Notes on a nanobody against FtsE

An arginine in a loop of the target pairs its backbone with the nanobody's CDR3, at a site made of loops and neighbouring helices. The target is FtsE, a cell division ATP-binding protein from Pseudomonadota. All structures and outcomes here are computed, not measured, and real binding may differ.

Target sequence: MIQFKNVSLKYGTHAALKGVNFQLPRGSFTLLEGHSGAGKSSILRLLATFEQPSSGDILLGKSSIARLNRRERAHYRRSVGYTGMDVQLLQNSTCFDNVALPLRVVGLSESDIQSRVKAALARVGLSHTDRMLPSELSGGQQLRLQIARAVVNRPALVLADEPTAQLDDESAARVVGLLEEFNQAGVTVIVATHEAHRFNRITHRLKLGEGAVLPAPADLTHGGERETGVQTFSKDFLNKAYGA

Starting nanobody: QVQLQESGGGLVQPGGSLRLSCAASGFTLSTYSMSWVRQAPGEGREWVSFIIAFDGGTYYADSVKGRFTIARDNVKNTLYLLMDSLKSDDTAVYYCARQWGYWGPWKDPDPEVVWGQGTQVTVSS

The predicted pose of the binder on its target:
């Protein structure tokens, strides 16, 4: 359960978010919709702890993330997969090294890192790219590389900021399919987008305007809500979500 | 310095209940995904239950669903396994484990897992 409790975010005189209240269930697939400047990226930045709220609180279950110190935020971010402008690819590092970085932070051996990075690259359809630089990839391939890096640590929460922007229809569909697969495995996924028509397996929508959540019916798309039965894991489940 | 200490095991009758505890020190328990794993005599380790870092979402193996409950107390920095309707097949050493990954249960082999010493649970036949 993700919960925003009266959350505001200000940059000087600009109010990016104005007392925002909402909650999203675990395993939901949510679209944040609205025009540029509506507050979509601000919600993602707050969930990734790249910003702290000016007021209010943000809860994951019963745990607040609004009051984490710098060390705690850095640790929390290891558990969050993020794609967007706040985390760029390292242009002078190989595709392999870009995806390996989160695993080196947690201290895995080089043998384990090689196995998990290769699985993550294969998952996003980049198996042959490990020695290439990001500049040698198309825009769609660079985004899939960012997804591989974002998910190599097996995050419980995936945040994607405009993941289909400036992609052709085929590349956009592949990115959407990857995000849907992680969500089908039970990962909570939140996407900021102005291209809602590209997403067919969503459970929630939040419409934003001028830093506020706009009124909308509590309407879910048909087939978007998962069955509420007891969750199970198998080794196949992990392999589908994260490979290896 | 990073340590996990299990307690609360013992001998129970079939249908009985136990609460296992795992006291964590040297780290904040809620910032990691945590598992209960068990090992019966002469068998490999079997995943039992999993709780997600920060959010605290809970997941269970099919063999224990509806009978076991994983919980954490962030104030006491302690993980629990509440076991009800115990069966002879539940006899095992139970381990608390701190994972490196944040989604999904412990996966064998899993590097960088921090293990407790284990606590014995015996269900008399």
């Amino acid at each position: 359960m993700i919960q925003f409790k009266n959350v505001s975010l200000k940059y000087g005189t600009h109010a990016a978010l104005k007392g925002v209240n909402f909650q999203l269930p675990r395993g939901s697939f949510t679209l944040l919709e609205g025009h540029s400047g509506a507050g979509k990226s601000s919600i993602l930045r707050l969930l990734a702890t790249f910003e702290q709220p000016s007021s209010g609180d943000i809860l994951l279950g019963k745990s607040s993330i609004a009051r984490l110190n710098r060390r705690e935020r850095a640790h929390y971010r290891r558990s969050v997969g993020y794609t967007g402008m706040d985390v760029q690819l390292l242009q002078n590092s190989t595709c392999f090294d870009n995806v390996a970085l989160p695993l080196r932070v947690v201290g895995l051996s080089e043998s384990d890192i090689q196995s998990r990075v290769k699985a993550a690259l294969a998952r996003v359809g980049l198996s042959h790219t490990d020695r290439m630089l990001p500049s040698e990839l198309s825009g769609g391939q660079q985004l899939r590389l960012q997804i591989a890096r974002a998910v190599v640590n097996r995050p419980a929460l995936v945040l994607a900021d405009e993941p289909t922007a400036q992609l052709d229809d085929e590349s956009a569909a592949r990115v959407v399919g990857l995000l849907e697969e992680f969500n089908q495995a039970g990962v909570t996924v939140i996407v900021a987008t102005h291209e809602a028509h590209r997403f067919n397996r969503i459970t929630h929508r939040l419409k934003l305007g001028e830093g506020a959540v706009l009124p909308a019916p509590a309407d879910l798309t048909h087939g978007g809500e998962r069955e509420t039965g007891v969750q199970t894991f198998s080794k196949d489940f992990l392999n589908k979500a994260y490979g290896a | 310095q990073v340590q996990l200490q299990e307690s609360g095991g013992g001998l129970v009758q079939p249908g009985g209940s136990l609460r296992l505890s795992c006291a964590a020190s040297g780290f904040t328990l809620s910032t990691y995904s945590m598992s209960w794993v068990r090992q019966a005599p002469g068998e490999g380790r079997e995943w039992v239950s999993f709780i997600i870092a920060f959010d605290g979402g809970t997941y269970y193996a099919d063999s224990v669903k509806g009978r076991f409950t994983i919980a954490r107390d962030n104030v006491k920095n302690t993980l629990y396994l509440l076991m009800d309707s115990l069966k002879s097949d539940d006899t095992a050493v139970y381990y608390c484990a701190r994972q490196w990954g944040y989604w999904g249960p412990w996966k064998d082999p899993d590097p960088e897992v921090v293990w407790g010493q284990g606590t014995q649970v015996t269900v008399s036949s």

Numbering is sequential along each chain, with no antibody scheme, which makes that arginine R154. Each round alters the running best, initially the starting nanobody.

Round 1 tries W103F in CDR3. The tryptophan shares a backbone hydrogen bond with target R154 and lies against A156, G186, V187, F233, F237 and Y242. W103F is expected to weaken binding sharply. The variant cannot be placed with confidence, perhaps because a smaller ring covers too little of this broad patch.

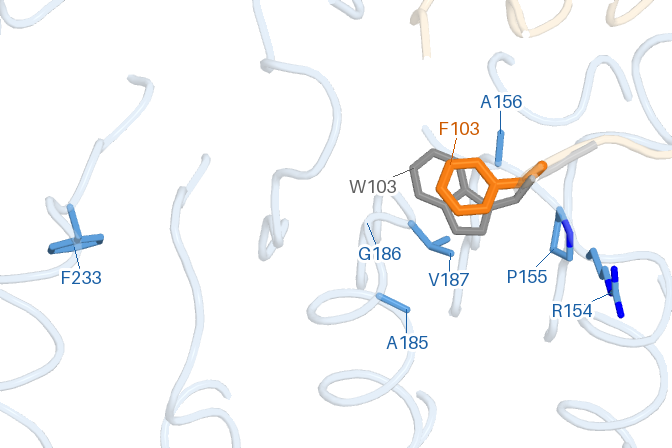
W103F, with the old side chain in gray, the new one in orange, and target residues including R154, A156 and V187 in blue. Throughout, dashed lines are the polar contacts of just the one model drawn; the text follows the consensus of the predictions, so the two can differ.

Round 2 makes G104Y, at a CDR3 glycine that only grazes target L238. If I had to sum up the prediction in a word, it'd be worse, by a wide margin. No reliable complex emerges. The loop may need glycine's flexibility, or lack room for a ring.

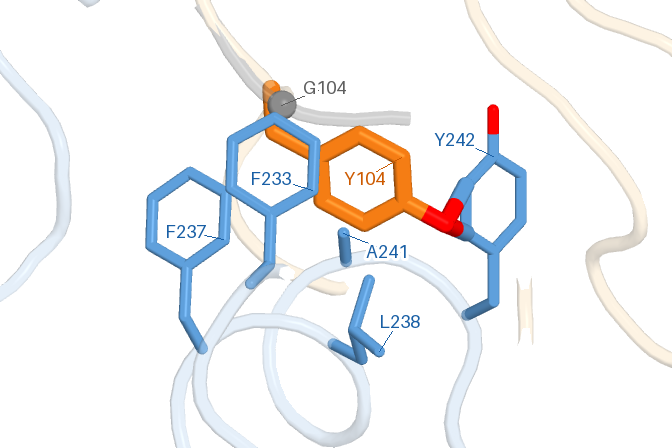
G104Y beside target F233, F237 and L238.

Round 3 brings T58H to CDR2, where the threonine has no lasting contact with FtsE. Entry note: the T58H variant is predicted to bind far less tightly than the running best. Its placement is uncertain, and the contacts do not explain the loss.

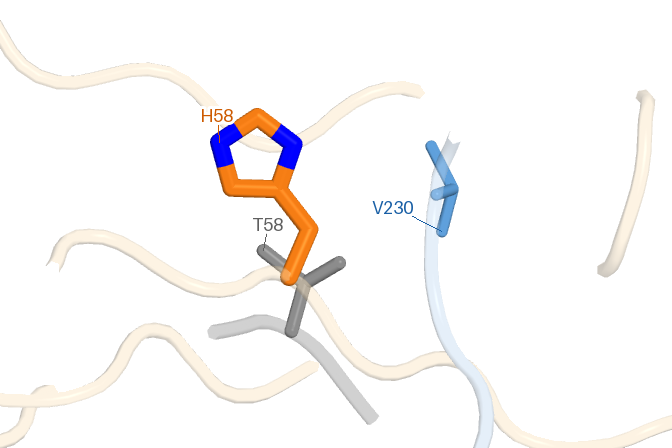
T58H with target V230.

Round 4 tests Y32W in CDR1, where the tyrosine rests on H75 of a target helix. Y32W is expected to weaken binding greatly. With no dependable structure to inspect, I can only suspect that the larger indole fits poorly against the helix.

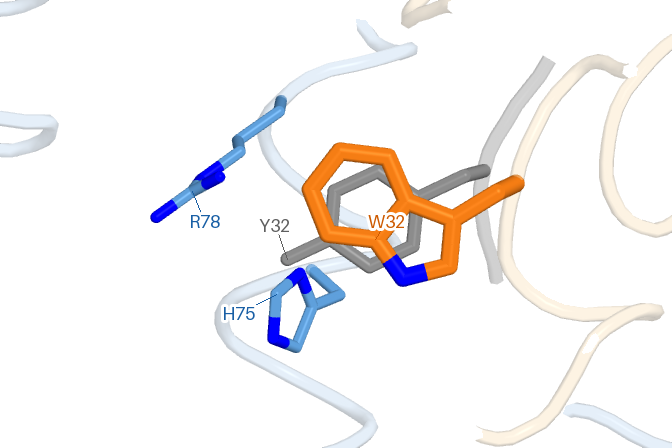
Y32W near target H75 and R78.

Round 5 introduces P109D, at a CDR3 proline with no regular partner on the target. In a word, the computed outcome is better, and by a lot. P109D is carried forward. The backbone of D109 hydrogen-bonds to target R116, binder F54 gains target H75, and binder Y102 gains target P155. Less favorably, binder K107 nears the like charge of R154, and binder K65 leaves target T232. Removing proline may let the loop settle, and an acid plausibly suits this arginine-rich surface.

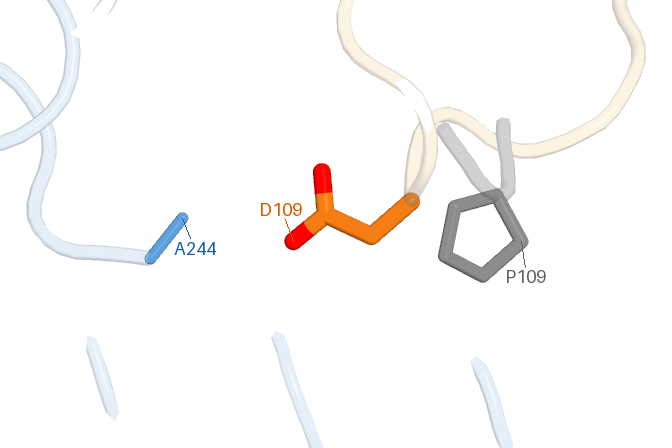
P109D with target A244.

Round 6 tries Y102N in CDR3. The tyrosine lies across target R78, S79 and P155, its backbone bonded to that of R154. Entry note: this variant is modelled as binding much less tightly than the running best. It finds no convincing position, which suggests that a small amide cannot replace the ring's packing.

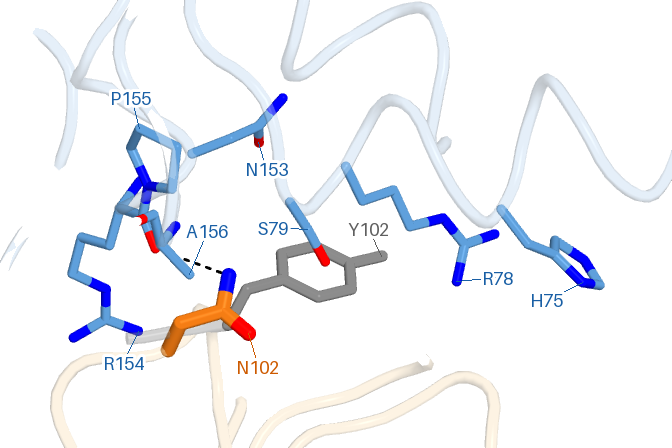
Y102N among target R78, S79, R154 and P155.

Round 7 pairs F54L with G57K in CDR2. F54 touches target H75 and Y76 and bonds through its backbone to S63, while G57 just brushes target R26. The pair is expected to weaken binding severely, and the bound arrangement is unresolved. Lost aromatic surface or a lysine near R26 could each be responsible.

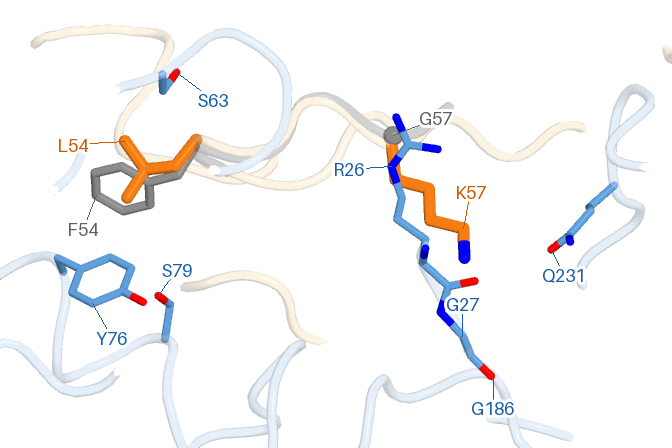
F54L and G57K laid onto the earlier design's pose, with target R26, S63 and Y76.

Round 8 makes W100V. This CDR3 tryptophan sits against target L103, L108, R116, N153 and R154. Summed up briefly, the prediction is much worse. No trustworthy fit appears, and valine is probably too short to span the leucines and the arginine stems.

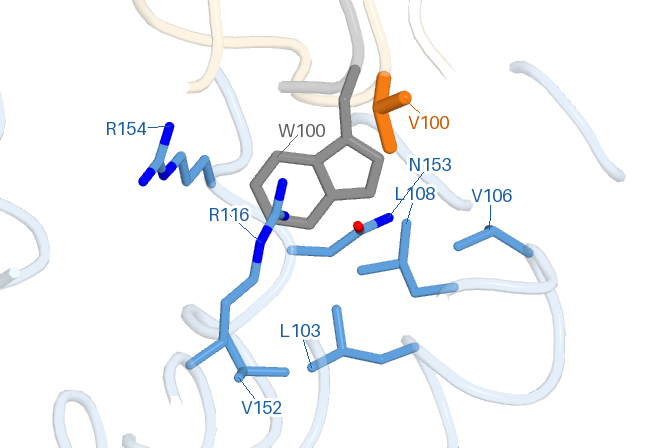
W100V among target L103, L108, R116 and R154.

Round 9 tests G101K next door, where the glycine lightly touches target N153 and R154. Entry note: the G101K variant has far weaker predicted binding than the running best. Its contacts cannot be read reliably, but a long positive side chain near R154 could both crowd and repel.

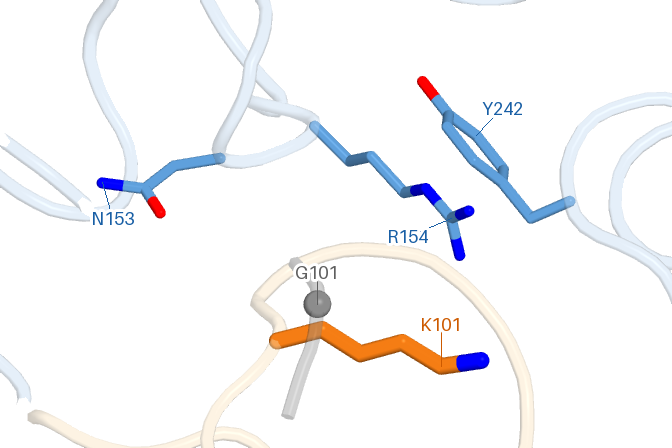
G101K near target N153, R154 and Y242.

Round 10 combines W100V and Y102N, replacing the ring on target L103 and L108 and the ring on R78, S79 and P155. Together they are expected to weaken binding drastically. The complex is again ill defined, as with each replacement alone, so neither seems to compensate for the other.

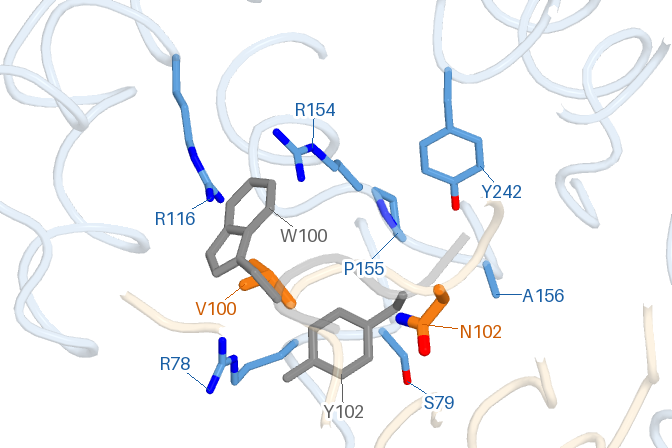
W100V and Y102N with target R78, S79, R116 and R154.

Round 11 joins W100P to K107G. W100 occupies its leucine and arginine patch, while K107 in CDR3 hydrogen-bonds to target N239 and lies near the like charges of R116 and R154. My word for the computed result is worse, and heavily so. No clear binding mode remains. Losing the indole probably outweighs any relief from repulsion, though the replacements are not separated here.

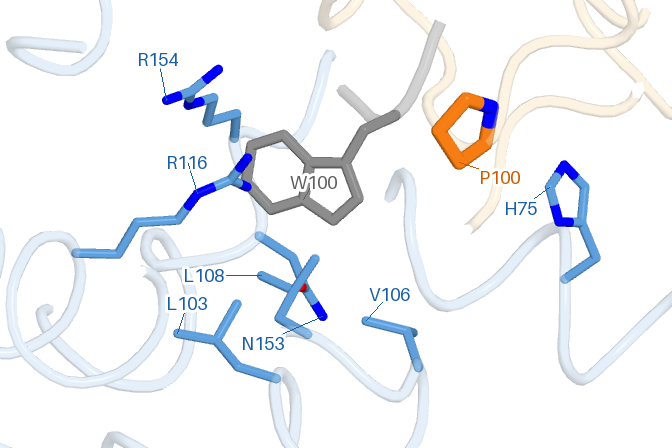
W100P among target L103, L108, R116 and R154.

Round 12 tries D55Y with Y59H in CDR2. D55 forms a salt bridge with target R26, bonds to the backbone of M1 and touches L60. Y59 leans on target Q231 and F233. Entry note: this variant is predicted to hold the target far less tightly than the running best. Its orientation is unsettled. The lost acid is a plausible cause, but Y59H may contribute.

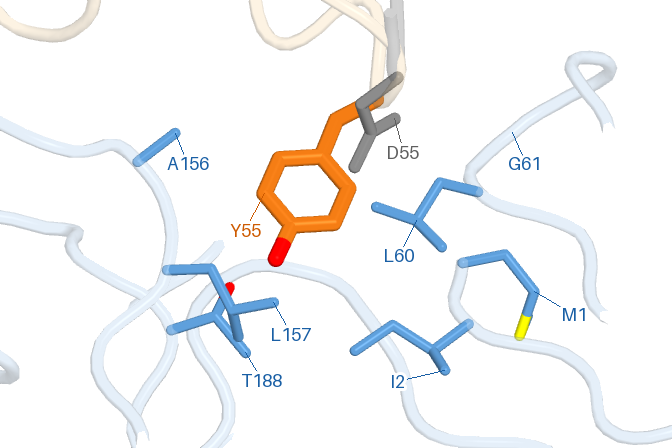
D55Y near target M1, L60 and G61.

Round 13 makes E112G, at a CDR3 glutamate that sits close to the target's own D112. E112G is expected to improve binding, and it joins P109D in the running best. The glycine makes no persistent contact, and binder D110 loses its salt bridge to target R116. Removing the repulsion between acids seems to be worth that cost.

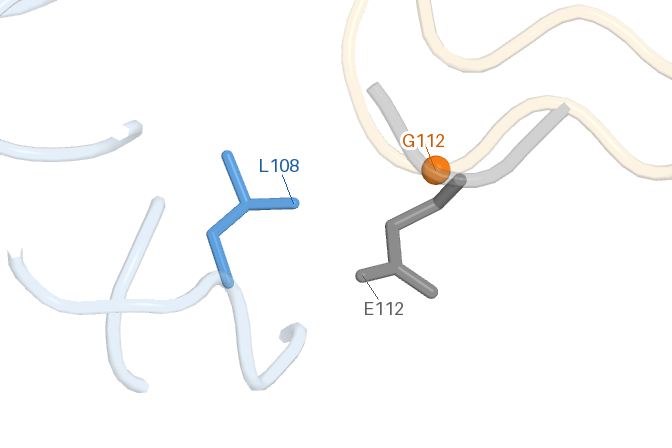
E112G with target L108.

Round 14 repeats Y102N on this new background, where the tyrosine still covers target R78, S79 and P155. In a word, the prediction is worse, again by a long way. This time the contacts are readable: N102 keeps the backbone bond to R154, touches S79 and bonds to the backbone of R78. Packing on R78 and P155 is gone, and the new hydrogen bond apparently cannot repay it.

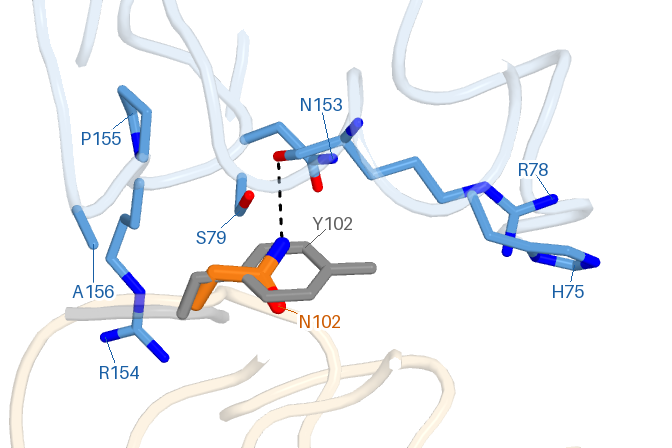
Y102N beside target R78, S79, R154 and P155.

Round 15 combines I52L and F54W in CDR2. I52 skims target A156, and F54 meets target S63, H75 and Y76. Entry note: this variant is computed to bind more tightly than the running best, so both replacements stay. W54 keeps the old contacts and adds target L68, L52 faintly touches R26 and A156, and binder D55 gains a hydrogen bond to the backbone of target G61. The wider ring may explain the gain, but neither replacement is tested alone.

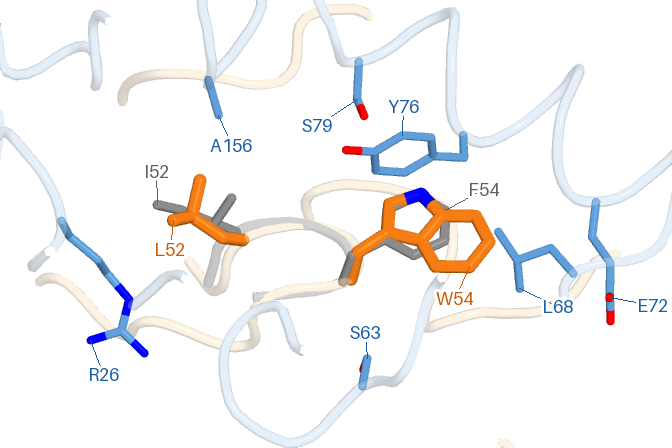
I52L and F54W with target R26, S63, L68, Y76 and A156.

Round 16 tests W103S. The tryptophan now bonds to target R154 and the backbone of A185, and rests on A156, A185, G186 and V187. W103S is expected to weaken binding. Serine retains the bonds to R154 and adds one to the backbone of P155, but the packing and the A185 bond disappear. As with phenylalanine, the likely shortfall is the indole's coverage. The milder loss comes on a different background, so it does not rank serine above phenylalanine.

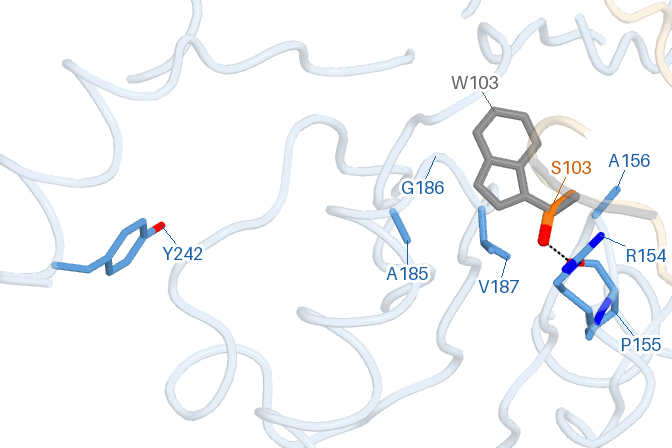
W103S among target R154, P155, A185 and V187.

Round 17 tries Y102D, at the tyrosine lying over target R78, S79 and P155. If I had to sum up the modelled effect, it'd be far worse. D102 keeps the R154 backbone bond, hydrogen-bonds to S79 and touches S79, P155 and A156, while binder Y32 gains a bond to target R78. Like asparagine, aspartate gives up packing against R78, which suggests that the ring matters more than added polar contacts.

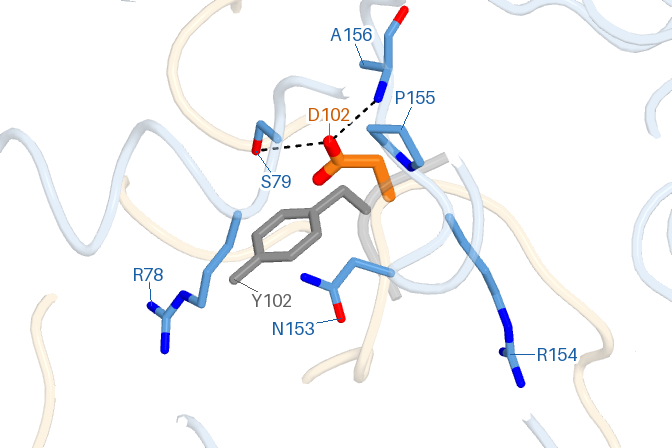
Y102D near target R78, S79, P155 and A156.

The overall best carries I52L, F54W, P109D and E112G. It is predicted to bind far better than the start, with a confidently modelled interface.

Final nanobody: QVQLQESGGGLVQPGGSLRLSCAASGFTLSTYSMSWVRQAPGEGREWVSFILAWDGGTYYADSVKGRFTIARDNVKNTLYLLMDSLKSDDTAVYYCARQWGYWGPWKDDDPGVVWGQGTQVTVSS

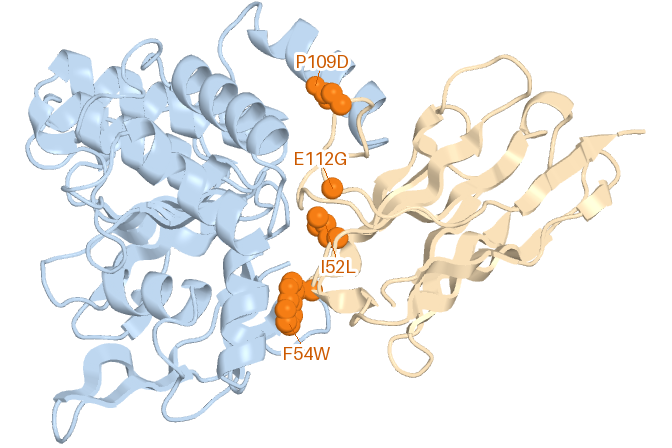
The whole final complex, with the target pale blue, the binder pale orange, and side chains that differ from the start as orange spheres.

Against FtsE, the predictions favor large aromatics in CDR3: W100 on the target's L103, L108 and R116, Y102 across R78, S79 and P155, and W103 over A156 and A185 to V187. Binder positions 102 and 103 also pair their backbones with target R154, while binder D110 forms a salt bridge with it and P111 rests on target L108, D112 and R116. In CDR2, on the evidence of paired replacements only, they favor a broad ring at 54 against target L68, H75 and Y76, alongside leucine at 52 and an acid at 55 facing target R26.

They also favor aspartate over proline at binder position 109, and glycine over an acid at 112, near the target's D112. They count against shrinking the CDR3 aromatics, even in exchange for hydrogen bonds, against bulky residues at binder glycines 101 and 104, and against tryptophan at 32 or histidine at 58.